A binder for this site on indole-3-glycerol phosphate synthase from Flavobacteriales has to satisfy several kinds of chemistry at once. Helices present charged side chains (Glu72, Lys76, Lys104, Arg106) alongside small polar ones (Thr103, Ser107), while loops offer greasy Ile31 and Leu32 and a stretch of backbone around Val109 and Ser110. The problem is where to put hydrocarbon and where to supply hydrogen bonds.

The target sequence: MNILDKIIYEKQKEVSKNRILYPIQKLEKSILFNRKSLSLVRSIEKSCAGIIAEFKRKSPSKGIINDAISMEKVVKDYEEAGASGISILTDYSFFSGKNENLTKTRSIVSIPLLRKDFIIDEYQIIESKSIGSDVILLIAEILSKKKIKDFASLAKSLDLEVIIEIHCEKEIEKLTENSDIIGINNRNLRTFLVDFKNCSKLVSKVPKNYMKIAESGITDVESILHLQKKGFQGFLIGENFMKDKDPGKSCRNMIKALKSHENKNHNEI

The starting binder, a nanobody: QVQLVESGGALVQPGGSLRLSCAASGFTERILVRRWYRQAPGKEREWVAGMVVGVPVTSYEDSVKGRFTISRDDARNTVYLQMNSLKPEDTAVYYCNVMGPKIYWGQGTQVTVSS

In silico complex, binder last:
Amino acid sequence: MNILDKIIYEKQKEVSKNRILYPIQKLEKSILFNRKSLSLVRSIEKSCAGIIAEFKRKSPSKGIINDAISMEKVVKDYEEAGASGISILTDYSFFSGKNENLTKTRSIVSIPLLRKDFIIDEYQIIESKSIGSDVILLIAEILSKKKIKDFASLAKSLDLEVIIEIHCEKEIEKLTENSDIIGINNRNLRTFLVDFKNCSKLVSKVPKNYMKIAESGITDVESILHLQKKGFQGFLIGENFMKDKDPGKSCRNMIKALKSHENKNHNEI
Amino acid sequence: QVQLVESGGALVQPGGSLRLSCAASGFTERILVRRWYRQAPGKEREWVAGMVVGVPVTSYEDSVKGRFTISRDDARNTVYLQMNSLKPEDTAVYYCNVMGPKIYWGQGTQVTVSS
């Protein structure tokens, strides 16, 4: 059983348990459930470099990345750095995340929140709304075209934005009209191998009308500038910030550098 | 008209306590998130504490954890910041903030911690 299959197996058990402890009727009574969501799409459009900054303590591929620093400090610093949104891991078993982390972040920041998890059941979409998320992730590797269509429709009905994550060309056929953002992942979720050219190869094959973000393996400003020229509007960055002693400063330095390059390009055009 | 009015700022000795209040009025929509910020002289405004109204979720900046407590009184539509074991570095103008459909700010209340 590869690691992705183990993650999905454990997620099925988690959802079954949580449905008993927190039935849908209870989730729908959350004061956050009727909240008007913030738009990640609009936030990225207003920025010069749509950085989605990720809080991630641990991953299956790297183990512990950073388990000592305060989440509250990191997410506050990400907002102050000028991030367009924050990605919060909520998977407990493999990432040491929890739903409370997203709800706490909601009380700290005023920018869009992406729930970073493995959505396999409609329960999780309702749960995402109830904990204060603005954006959900649907992974084409683990979902059929029909499930993506149904899940995206449900998310939109709950005022959530939807990221569809793809890794390979065959997954492009799974995109739907309810796809707000297309995430192109450089990392193979089954092998953890990173192909830094994967984003460049796939971007031309995605219809031009979709907002596109790049994921995994993004470590420097030059790579971001190259991908922006290829048509990417946003960049999901976690490990590169979180491995630093001061993730917020790491994020701020990157955003400052990107703004400096944009101003220079604007003046030359 | 929406208003946020902070009160309770004062001059306090180190180690002392102070309770700030933020009264909200004129809101037609439900207030979901209440926050406190502060701005020390020569510094940018920084987040201090936050709460989600109606759920047991509160959050605190690291330097105030264990010393500050955010709470609320729904009947008065008021949020409090109880500040204990005050230090000179807590000297700032304290602002309350409301997040609903829009983000609203109060005018601030001065807290000074000095001998």

Numbering runs sequentially along each chain, without an antibody scheme. All structures and binding effects here were computed, and none was measured. Each step was compared with the incumbent, the best design up to that point.

## Step 1: CDR1, position 35

Changing binder Arg35 to Gly was predicted to be strongly unfavorable. The arginine had rested against target Ser107 and hydrogen-bonded to Ser110 and the backbone of Ile108 and Val109. Glycine has no side chain to do any of this, which probably explains why the variant could not be placed reliably.

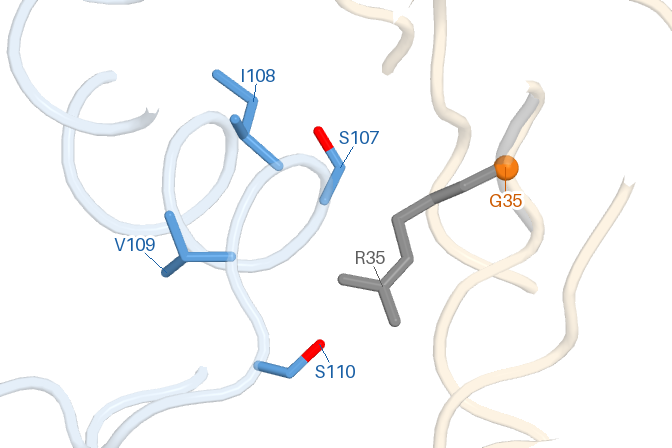
Arg35 to Gly laid onto the incumbent's pose, with the old side chain gray, the change orange and target Ser107, Ile108, Val109 and Ser110 blue. The close-ups each come from a single predicted structure, whose polar contacts are dashed; the description keeps to bonds found in a majority of the models.

## Step 2: CDR2, position 53

With binder Val53 changed to Thr, the prediction was looser binding. Valine had only grazed target Ile31, and the variant's pose was uncertain. Threonine trades a methyl for a hydroxyl, perhaps a poor exchange beside a hydrocarbon.

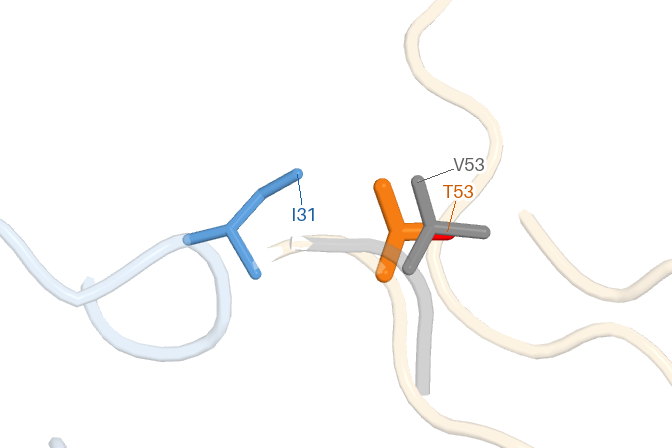
Val53 to Thr, with target Ile31.

## Step 3: CDR2, position 58

Changing binder Thr58 to Ala gave a steep decline in predicted binding. Threonine had made only glancing contact with target Lys104, too little to explain the loss of a dependable pose. It may have helped shape its own strand.

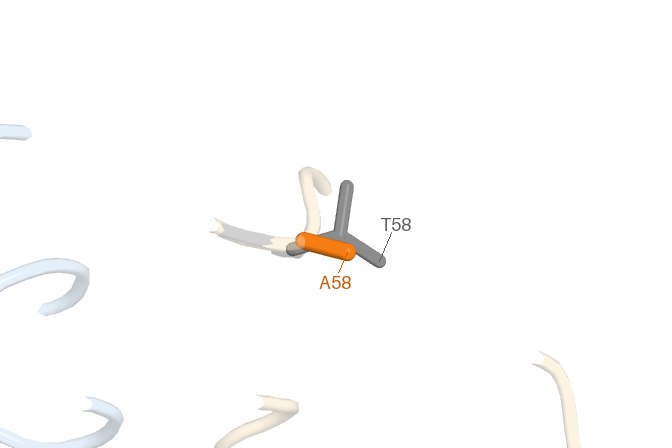
Thr58 to Ala laid onto the incumbent's pose, with no target residue near enough to draw.

## Step 4: CDR2, positions 55 and 59

Together, binder Val55 to Ala and Ser59 to Ala were expected to make binding much weaker. Val55 had no consistent partner, whereas Ser59 had hydrogen-bonded to target Ser107 and leaned on Ile108. No clear pose emerged. The missing hydroxyl is a plausible cause, but neither change was tested alone.

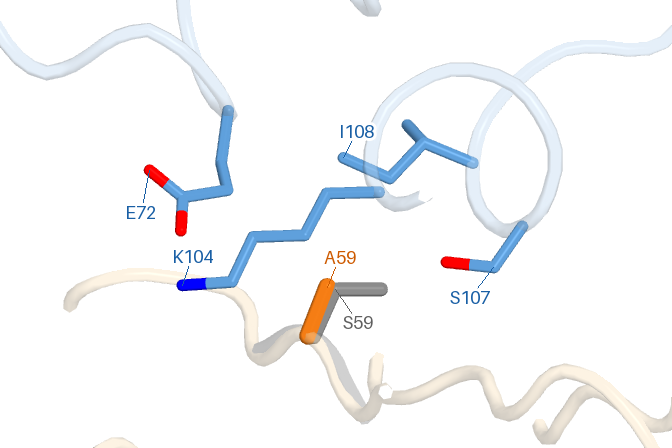
Ser59 to Ala, with target Glu72, Lys104, Ser107 and Ile108.

## Step 5: CDR1, position 35

Binder Arg35 to Tyr was strongly unfavorable in the prediction, and the complex could not be modelled with confidence. Tyrosine offers one hydroxyl on a rigid ring, probably no substitute for a flexible arginine donating hydrogen bonds to several points along target residues 108 to 110.

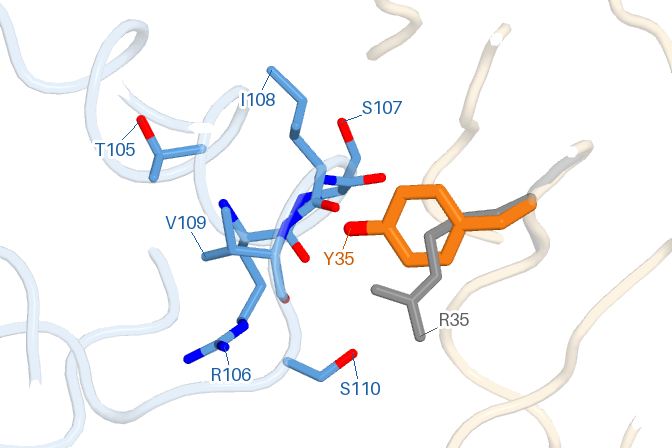
Arg35 to Tyr laid onto the incumbent's pose, with target residues Thr105 through Ser110.

## Step 6: CDR2, position 53

When binder Val53 went to Tyr, modelled binding loosened. Valine's slight touch on target Ile31 gave way to an unsettled pose. Since threonine also lost, this spot may prefer a small nonpolar residue, though the contacts say little.

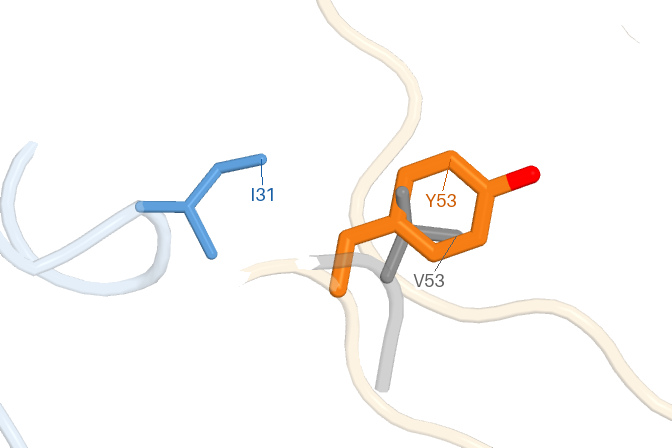
Val53 to Tyr, with target Ile31.

## Step 7: CDR1, position 35

Binder Arg35 to Phe brought a large drop in predicted binding, again without a trustworthy pose. Phenylalanine's side chain cannot donate hydrogen bonds to the target's backbone or Ser110. With glycine and both aromatics faring badly, arginine's polar tip seemed to matter more than bulk.

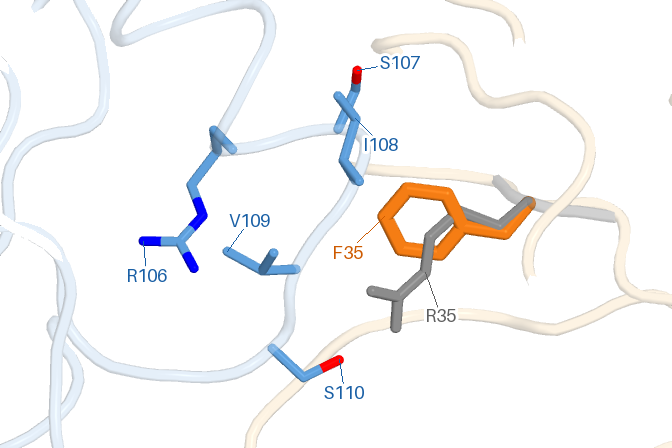
Arg35 to Phe laid onto the incumbent's pose, with target residues Arg106 through Ser110.

## Step 8: CDR2, position 50

Changing binder Gly50 to Asp was expected to weaken binding greatly. Glycine had just brushed target Ser107, and the variant found no reliable placement. Aspartate may have crowded the space or buried an unpaired charge. The starting design was still the incumbent.

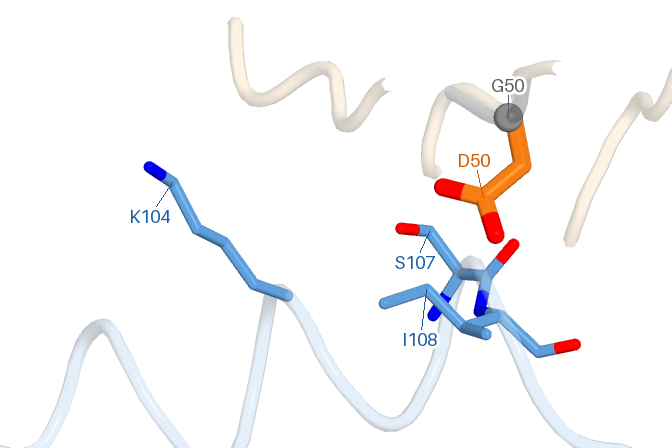
Gly50 to Asp laid onto the incumbent's pose, with target Lys104, Ser107 and Ile108.

## Step 9: CDR2, position 52

Binder Val52 to Ile was predicted to be favorable, and the change was kept. Valine had packed against target Leu32. Isoleucine held that contact and also reached Thr103, Arg106 and Ser107. One extra carbon apparently bridged loop and helix, where even polar residues offer carbon atoms to pack against.

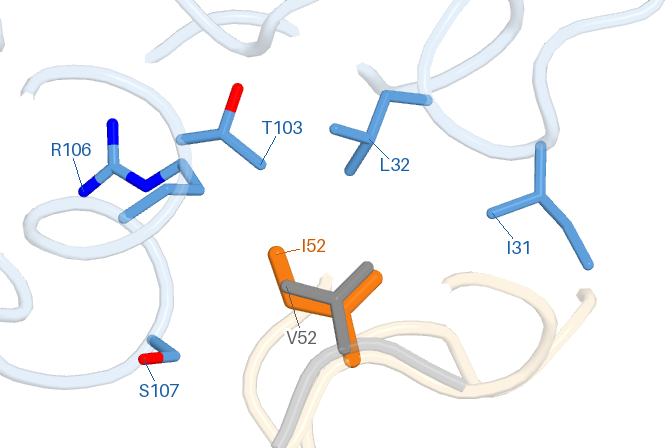
Val52 to Ile, with target Ile31, Leu32, Thr103, Arg106 and Ser107.

## Step 10: CDR3, position 99

With binder Met99 changed to Leu, the model indicated tighter binding, making this the incumbent. Methionine had been lying against target Val109 and Ser110, while leucine met only Ser110. Meanwhile binder Arg35 regained its hydrogen bond to the Val109 backbone, seen in the starting design but absent after step 9. The shorter side chain may have given the arginine room.

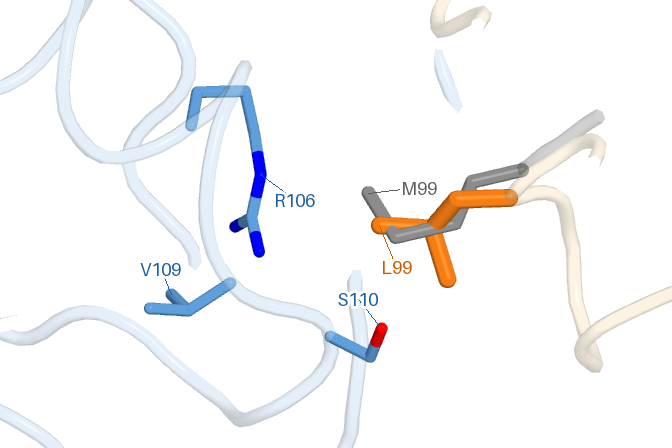
Met99 to Leu, with target Arg106, Val109 and Ser110.

## Step 11: CDR2, position 55

Binder Val55 to Leu improved predicted binding and was carried forward. By now valine was resting on target Ile31, and leucine covered both Ile31 and Leu32. Its longer reach probably shielded more of this greasy pair from water.

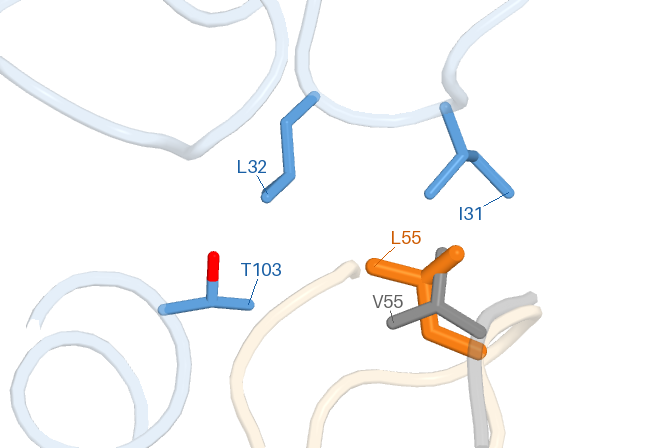
Val55 to Leu, with target Ile31, Leu32 and Thr103.

## Step 12: positions 33 and 101

Binder Val33 to Ile in CDR1 and Pro101 to Asn in CDR3 were together expected to strengthen binding, and both joined the incumbent. Valine had skimmed target Arg106 and Ser107, whereas isoleucine settled against Arg106. Proline had no regular contact, and asparagine only grazed target Lys36. Binder Val57 lost its contact with target Thr103. Firmer packing may have helped, but the credit cannot be divided between the changes.

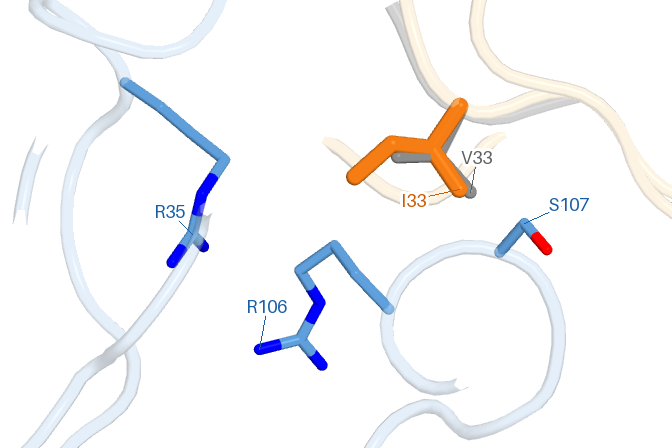
Val33 to Ile, with target Arg35, Arg106 and Ser107.

## Step 13: CDR2, position 55

Binder Leu55 to Asn was computed to be highly unfavorable. Asparagine gave up target Ile31 and Leu32 for a faint touch on Thr103. Binder Val57 picked up Thr103 and Lys104, evidently without compensating. Asparagine is close to leucine in size, so its polarity was the likely problem.

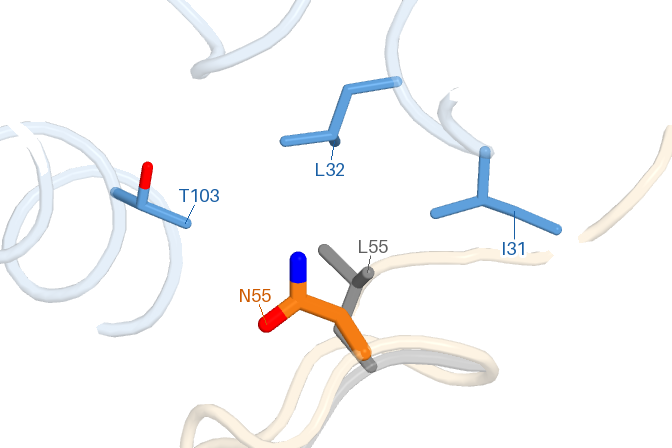
Leu55 to Asn, with target Ile31, Leu32 and Thr103.

## Step 14: CDR2, position 55

Taking binder Leu55 to Phe loosened predicted binding, so leucine stayed. The ring kept target Ile31 and Leu32 and added Thr103, while binder Glu61 formed a salt bridge with target Lys76. These gains do not explain the decline. A flat ring may simply have fitted less comfortably than a branched chain.

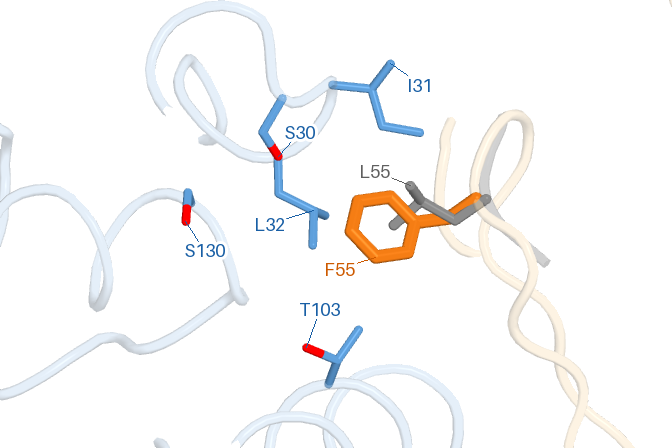
Leu55 to Phe, with target Ser30, Ile31, Leu32, Thr103 and Ser130.

## What this target wants

The best design was the one from step 12, carrying Val33 to Ile, Val52 to Ile, Val55 to Leu, Met99 to Leu and Pro101 to Asn. It was predicted to bind far better than the start, with a confidently modelled interface.

Its sequence: QVQLVESGGALVQPGGSLRLSCAASGFTERILIRRWYRQAPGKEREWVAGMIVGLPVTSYEDSVKGRFTISRDDARNTVYLQMNSLKPEDTAVYYCNVLGNKIYWGQGTQVTVSS

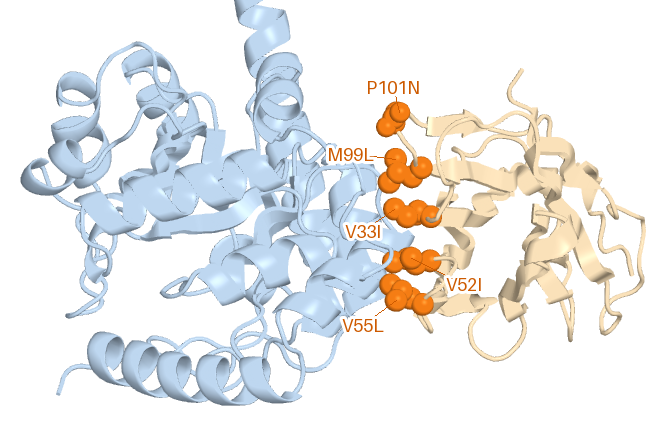
The final complex, with the target pale blue, the binder pale orange and the side chains that differ from the start as orange spheres.

The predictions favor a polar anchor with branched hydrocarbon around it. The anchor is binder Arg35, hydrogen-bonding to target Ser110 and the backbone of Ile108 and Val109. The packing comes from Ile52 between target Leu32 and the helix, Leu55 over Ile31 and Leu32, and Leu99 against Ser110. Ile33 against target Arg106 fits the pattern, though it was only tested in a pair, as was the loss of Ser59's hydrogen bond to target Ser107.

The binder's framework also contributes in the model, although it was never varied: Trp47 lies on target Glu72, Lys76 and Ile108, Asp62 hydrogen-bonds to Ser70, and Lys65 pairs with Glu72.

The predictions argue against glycine or aromatics at binder position 35, an amide or a ring at 55, and replacing Gly50, Val53 or Thr58 with the residues tried, however slight their contacts look. Here they favor modest adjustments to aliphatic side chains that leave the hydrogen bonds intact.